A leucine on one strand of the target lay at the centre of this binding site, where a helix and a strand of the binder both leaned on it. The target was an outer membrane protein beta-barrel domain-containing protein from Campylobacter, and the binder was an 85-residue minibinder. All the structures and binding effects here were predicted by computation, not measured.

Target sequence: MKNCVLKGVLALSLASSFALAEGGFAGVEGGYDFSSKLTSGGSIKDNRPNIGIKGGYDFDTARVYGGYFYHAKAKDSYSNIVDAKWTNHKFVIGGDYTPTIADNFKLVAGLYTGLSVINFDATANTNAGRLIYDVTKSGWLFGAKLGGEYSFDKNNALEFGLKADKSWYSSSDYIDLKTTDVGAYLGYTYKF

Starting binder: DIDKDFQILREKVKDYPELQAVVDLLERIVKERVENGDEFPKFEPLKYAFKDGTEADVVFIRLSDGGLLVRLNYKGKTFVQVIHN

The predicted pose of the binder on its target:
């Protein structure tokens, strides 16, 4: 029993060390959703910035990563009656095809999946009070990206491109909520 | 008839004048969704908060016949009306 626990601890320690070994990478990424569309029967949309971090392992022509991205508050009004706001927290795992296509420059073509947590708030005001609808839901996220990576040296690179993803929040029969985000991104990557 | 059905709801809540503003808002929302051709969710729970901190619970329920059930819960009372277009 103790030997199995010790072997488990050692395996976890070695896996953690692998993430920091040569070939690993970490990065920060900022972006702009020039369309964040929320659909629930009707649809509303706005633009918004996003920011995130990612880390993974670079196999040269391919890479895998995990990441966290925060999409800032979007706002829209439904027929000038209902004011809505939404934010998203995205937890993703992705894989990219990254062939070198010119000196110091790689294509980045990738797919990602994960979870999106939406905070959605809607209000309608009257002279006597206000109507309120607030919900937090999680959903499956799938997306794709296409861009490039320019390497200044073996450790430092910039990545830029376009992203699109879609999320389906809780298969609940109560509210059929979806988001579609389309935007551009710019990131800095450090390769260990 | 949306107007007729909401007027029936106004009569049901006539003992609570403060609910008239709530019903007016709900009617506007329903009319805008119908004009825009937007679907209603199967179940849409809402909350109305008055300035003094009292609350009314509002529910829209989409019925299989195409009607919309509107339910108000306020101060221990329940008011229900089906809205047909």

That leucine was target L131. The binder's first strand paired with the backbone on either side of it, while its second helix and the following loop reached across to target Y78. Each variant was made from the best design so far, the template, and compared with it.

## Variant 1: E32A

Binder E32, on the second helix, hydrogen-bonded to target S79 and rested against S79 and I81. With alanine there, the design ranked better, and E32A entered the template.

The alanine only grazed target Y78, S79 and I81, and binder L26 lost its contact with L131. Lost contacts hardly explained a gain, though the glutamate's hydrogen bond may not have repaid the cost of partly burying a charge.

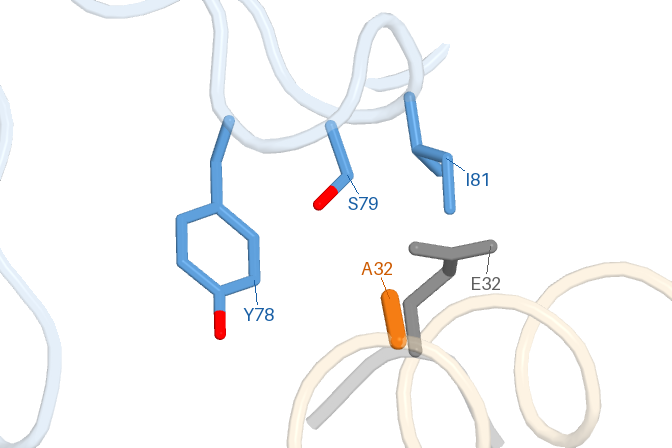
E32A, with the old side chain in gray, the new one in orange, and target Y78, S79 and I81 in blue. The close-ups each come from a single predicted structure, whose polar contacts are dashed; some don't hold up in repeat predictions, and the text doesn't count them.

## Variant 2: K47I

On the binder's first strand, K47 shared a backbone hydrogen bond with target I132. Isoleucine left the ranking about level and was not kept. The bond persisted, as might be expected of one that involved no side chain.

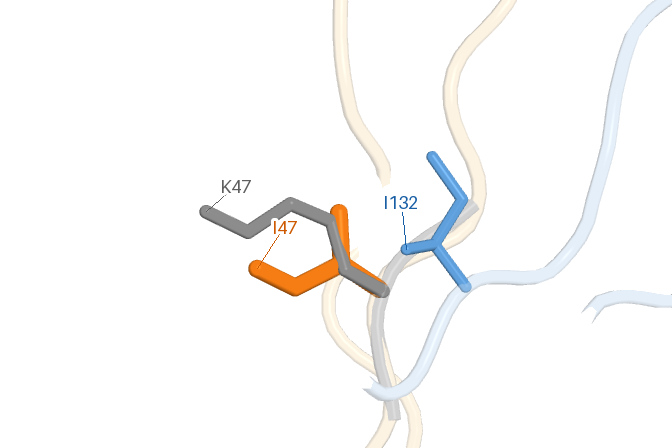
K47I beside target I132.

## Variant 3: A21L

Binder A21, on the second helix, just brushed target T126 and A128. Leucine made the modelled interaction far weaker. No reliable pose emerged, perhaps because the larger side chain had no room.

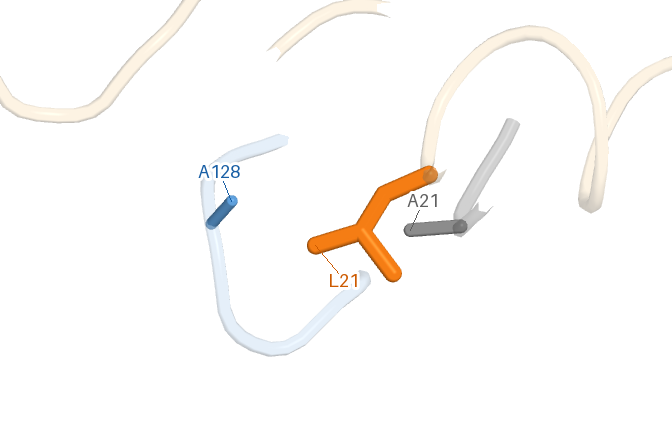
A21L near target A128.

## Variant 4: E35A

Farther along that helix, binder E35 had no lasting contact with the target. The alanine variant ranked about the same, and the template stood. Alanine found no steady partner either, which probably explained the indifference.

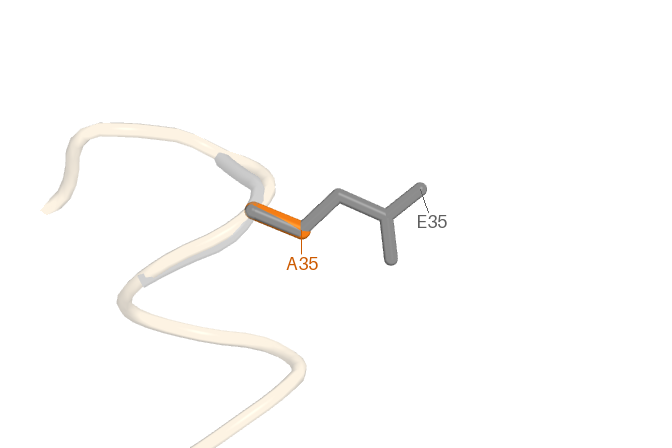
E35A, with no target residue near enough to be shown.

## Variant 5: K51S

Binder K51, in the loop after the first strand, lay against target A128, paired with its backbone, and hydrogen-bonded to the backbone of N127. The change to serine ranked worse.

Serine kept the backbone pairing and added a bond to the A128 backbone, but gave up the N127 bond and the packing. It may have been too short to span this target loop.

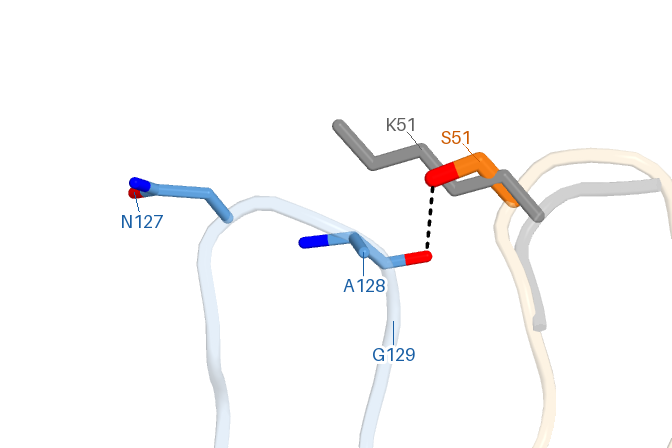
K51S beside target N127, A128 and G129.

## Variant 6: Y48E

Binder Y48, on the first strand, lay across target G129, R130 and L131, with hydrogen bonds to T126 and the G129 backbone. Glutamate in its place ranked far worse. The binder could not be placed with confidence, plausibly because a charge had replaced a ring in a sheltered spot.

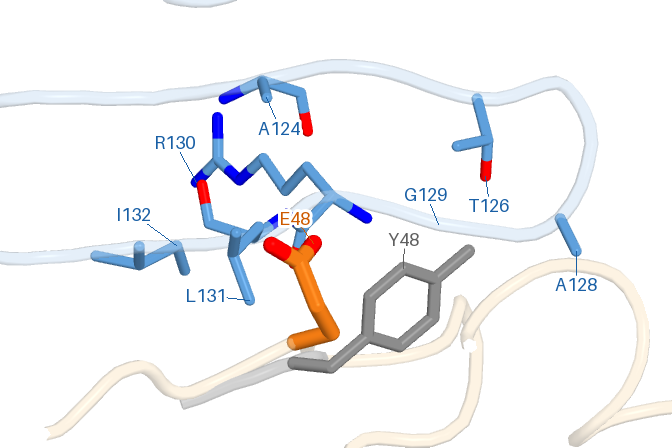
Y48E laid onto the template's pose, with target residues including T126, G129, R130 and L131.

## Variant 7: L25F/R33L

Both mutations fell on the binder's second helix, where L25 nestled among target A124, T126 and L131, and R33 leaned on Y78. Together they weakened the modelled interaction greatly.

The pose became uncertain. Phenylalanine may have crowded its site, or leucine may have failed to replace arginine's reach, but neither was tested alone.

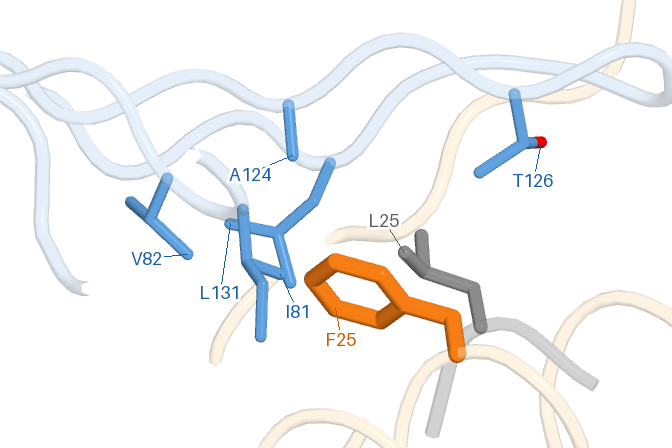
L25F among target I81, V82, A124, T126 and L131.

## Variant 8: A32I/Y48W

Binder A32 skimmed target Y78, S79 and I81, while binder Y48 bonded to T126 and covered G129 through L131. Enlarging both gave a design that ranked far worse.

There was no dependable pose to inspect. Tryptophan lacked the tyrosine hydroxyl, and isoleucine brought branching close to the helix backbone, so either could have been responsible.

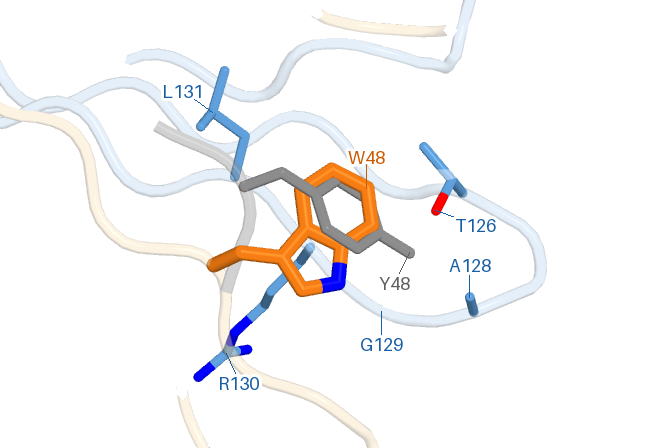
Y48W with target T126 and A128 through L131.

## Variant 9: D38S

In the loop after the second helix, binder D38 sat against target G41, G42 and Y78 and hydrogen-bonded to Y78. The modelled interaction became much weaker with serine. No convincing pose was found, suggesting that a short, neutral side chain could not stand in for the carboxylate.

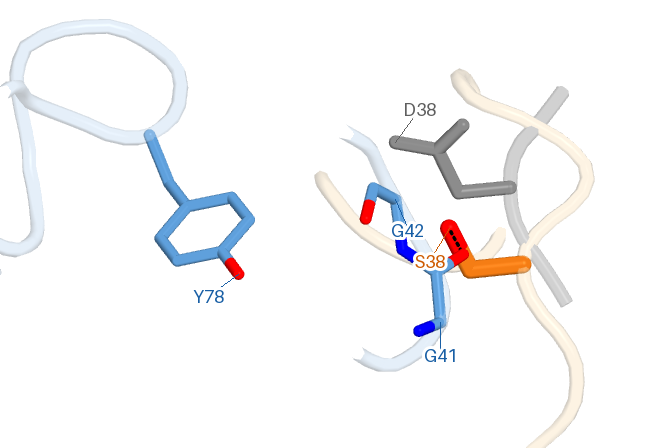
D38S near target G41, G42 and Y78.

## Variant 10: L46M

Binder L46, on the first strand, rested on target L131 and Y133. Methionine strengthened the modelled interaction, and L46M joined E32A in the template.

Methionine kept the same partners, and contacts appeared elsewhere: binder R33 bonded to the target S40 backbone, binder K42 met target D176, and binder E44 met target Y133. The flexible, unbranched chain may have let the surfaces settle together.

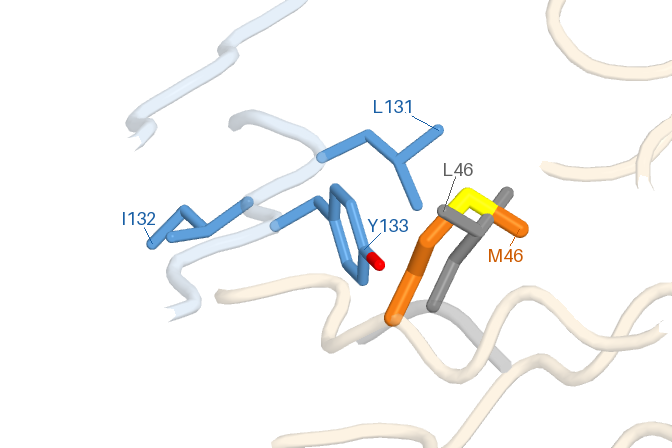
L46M against target L131, I132 and Y133.

## Variant 11: D38L

Binder D38, still touching target G41 and G42 and bonded to Y78, now became leucine. This variant ranked far worse.

Leucine touched G42 and Y78 but lost G41 and the hydrogen bond. Binder R33 also let go of target S40 and Y78, and binder N36 lost its bond to Y78. Taken with the serine result, this suggested that aspartate organised a local polar network.

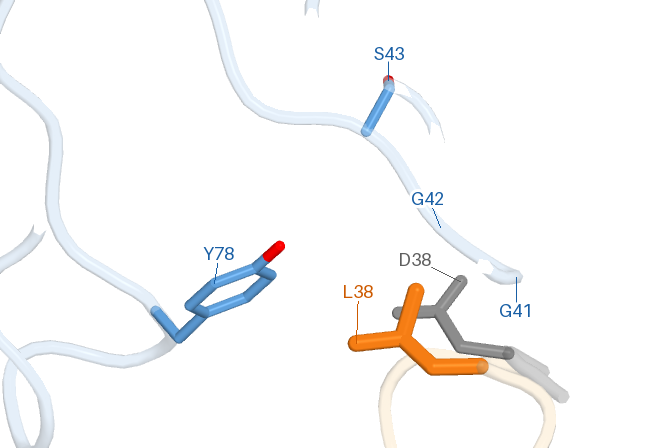
D38L beside target G41, G42, S43 and Y78.

## Variant 12: A32F/K42F

Phenylalanine replaced both binder A32, which grazed target Y78, S79 and I81, and binder loop residue K42, which touched target D176. The result was a much weaker modelled interaction.

F32 pressed against alanine's former neighbours, while F42 only brushed target S172 and D173. Binder L26 regained target L131, and binder D38 bonded to the G42 backbone. However, binder R33 lost S40 and Y78, and N36 lost its Y78 bond, just as with D38L. Bulk at position 32 may have disturbed that network, though K42F could also have contributed.

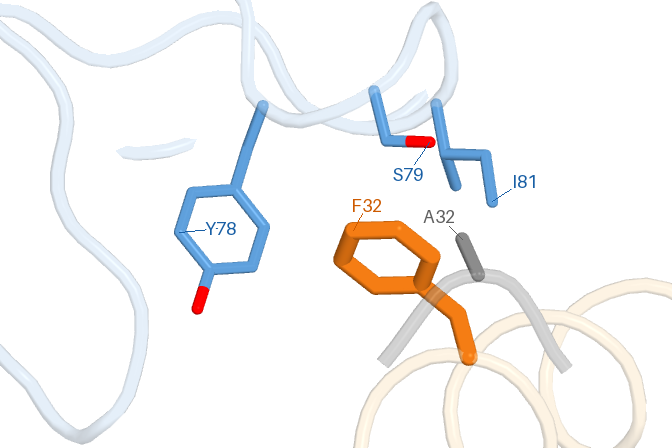
A32F with target Y78, S79 and I81.

## Variant 13: K42Y/Y48S

Binder K42 lay against target D176, and binder Y48 engaged T126 and G129 through L131. With tyrosine and serine in their respective places, the design ranked worse.

Y42 made only glancing contact with target S172 and Y174, as did S48 with R130 and L131. Binder F50 gained target A128, while binder E44 lost Y133. Removing the ring and its hydrogen bonds at position 48 was a likely cause, but was not isolated.

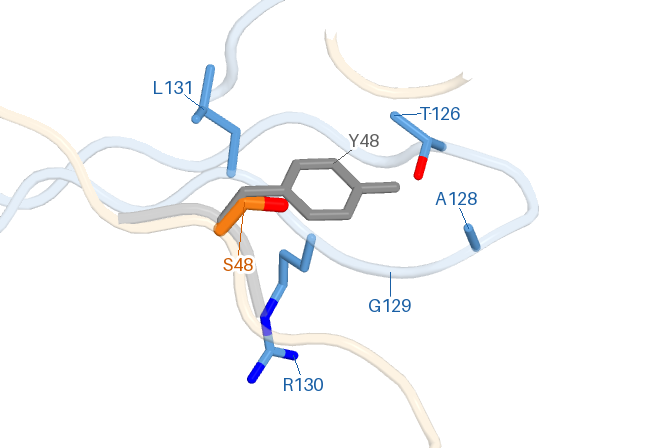
Y48S near target T126 and A128 through L131.

## Variant 14: F43Y

On the first strand, binder F43 leaned against target Y174. Adding a hydroxyl left the modelled interaction essentially unchanged, so the template kept phenylalanine. Tyrosine met Y174 too, suggesting that the shared ring sufficed.

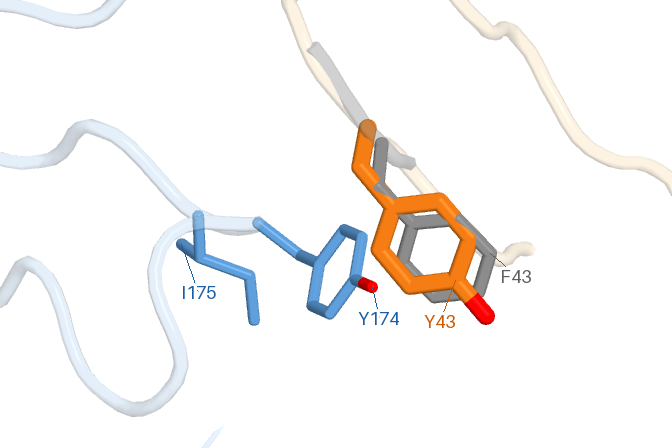
F43Y beside target Y174 and I175.

## Variant 15: R28Y

Binder R28, on the second helix, lay against target I81. Tyrosine there ranked far worse. With no trustworthy pose, the cause remained unclear, although a rigid ring may have fitted less easily than arginine's flexible chain.

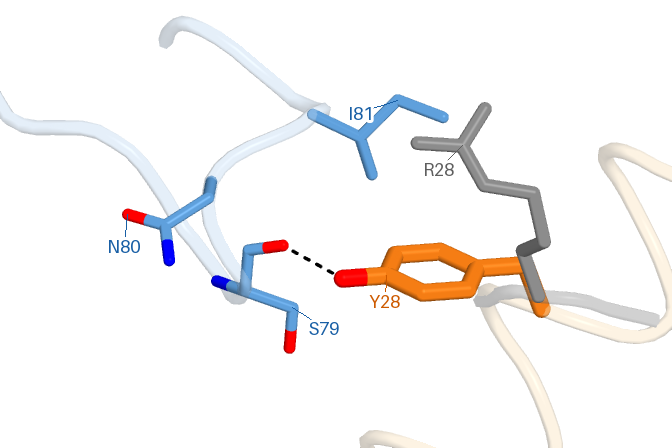
R28Y near target S79, N80 and I81.

## Variant 16: E44L/K51N

Binder E44, on the first strand, touched target Y133, and binder K51 held the target loop at N127 and A128. With leucine and asparagine, the modelled interaction grew stronger, and both mutations were kept.

L44 reached target I175 as well as Y133, while binder K42 left D176. N51 preserved lysine's contacts, including those serine had lost. Better hydrophobic packing by leucine was a plausible reason, but the credit belonged to the pair.

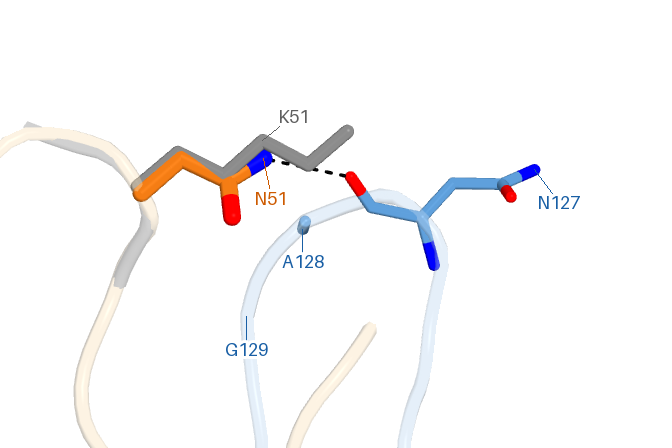
K51N beside target N127, A128 and G129.

## The final design

The best design carried E32A/E44L/L46M/K51N. It ranked far better than the start, and its interface was predicted with confidence.

Final binder: DIDKDFQILREKVKDYPELQAVVDLLERIVKARVENGDEFPKFLPMKYAFNDGTEADVVFIRLSDGGLLVRLNYKGKTFVQVIHN

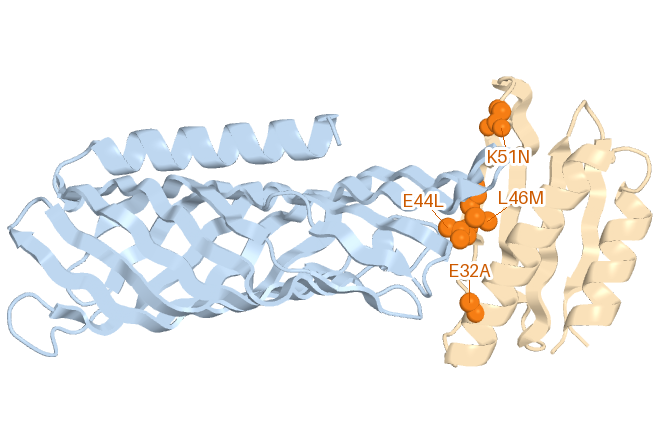
The final complex, with the target in pale blue, the binder in pale orange, and side chains changed from the start as orange spheres.

The predictions favored a binder strand paired through its backbone, at positions 47 and 49, with target I132 and R130. Around it they favored hydrophobic cover: binder L25, M46 and V58 on target L131, binder L44, P45 and M46 on Y133, and an aromatic ring at 43 against Y174. Tyrosine at 48 supplied both packing and hydrogen bonds, while lysine or asparagine at 51 reached the target's N127 backbone.

Near target Y78, they favored the polar network of binder R33, N36 and D38, with a small alanine at 32, and with R28 and I29 resting on target I81 and V82. The changes to avoid were replacing binder Y48 or D38, shortening 51 to serine, and putting leucine at 21 or tyrosine at 28. Larger hydrophobic side chains at 25 and 32 also looked unfavorable, though that evidence came only from paired mutations.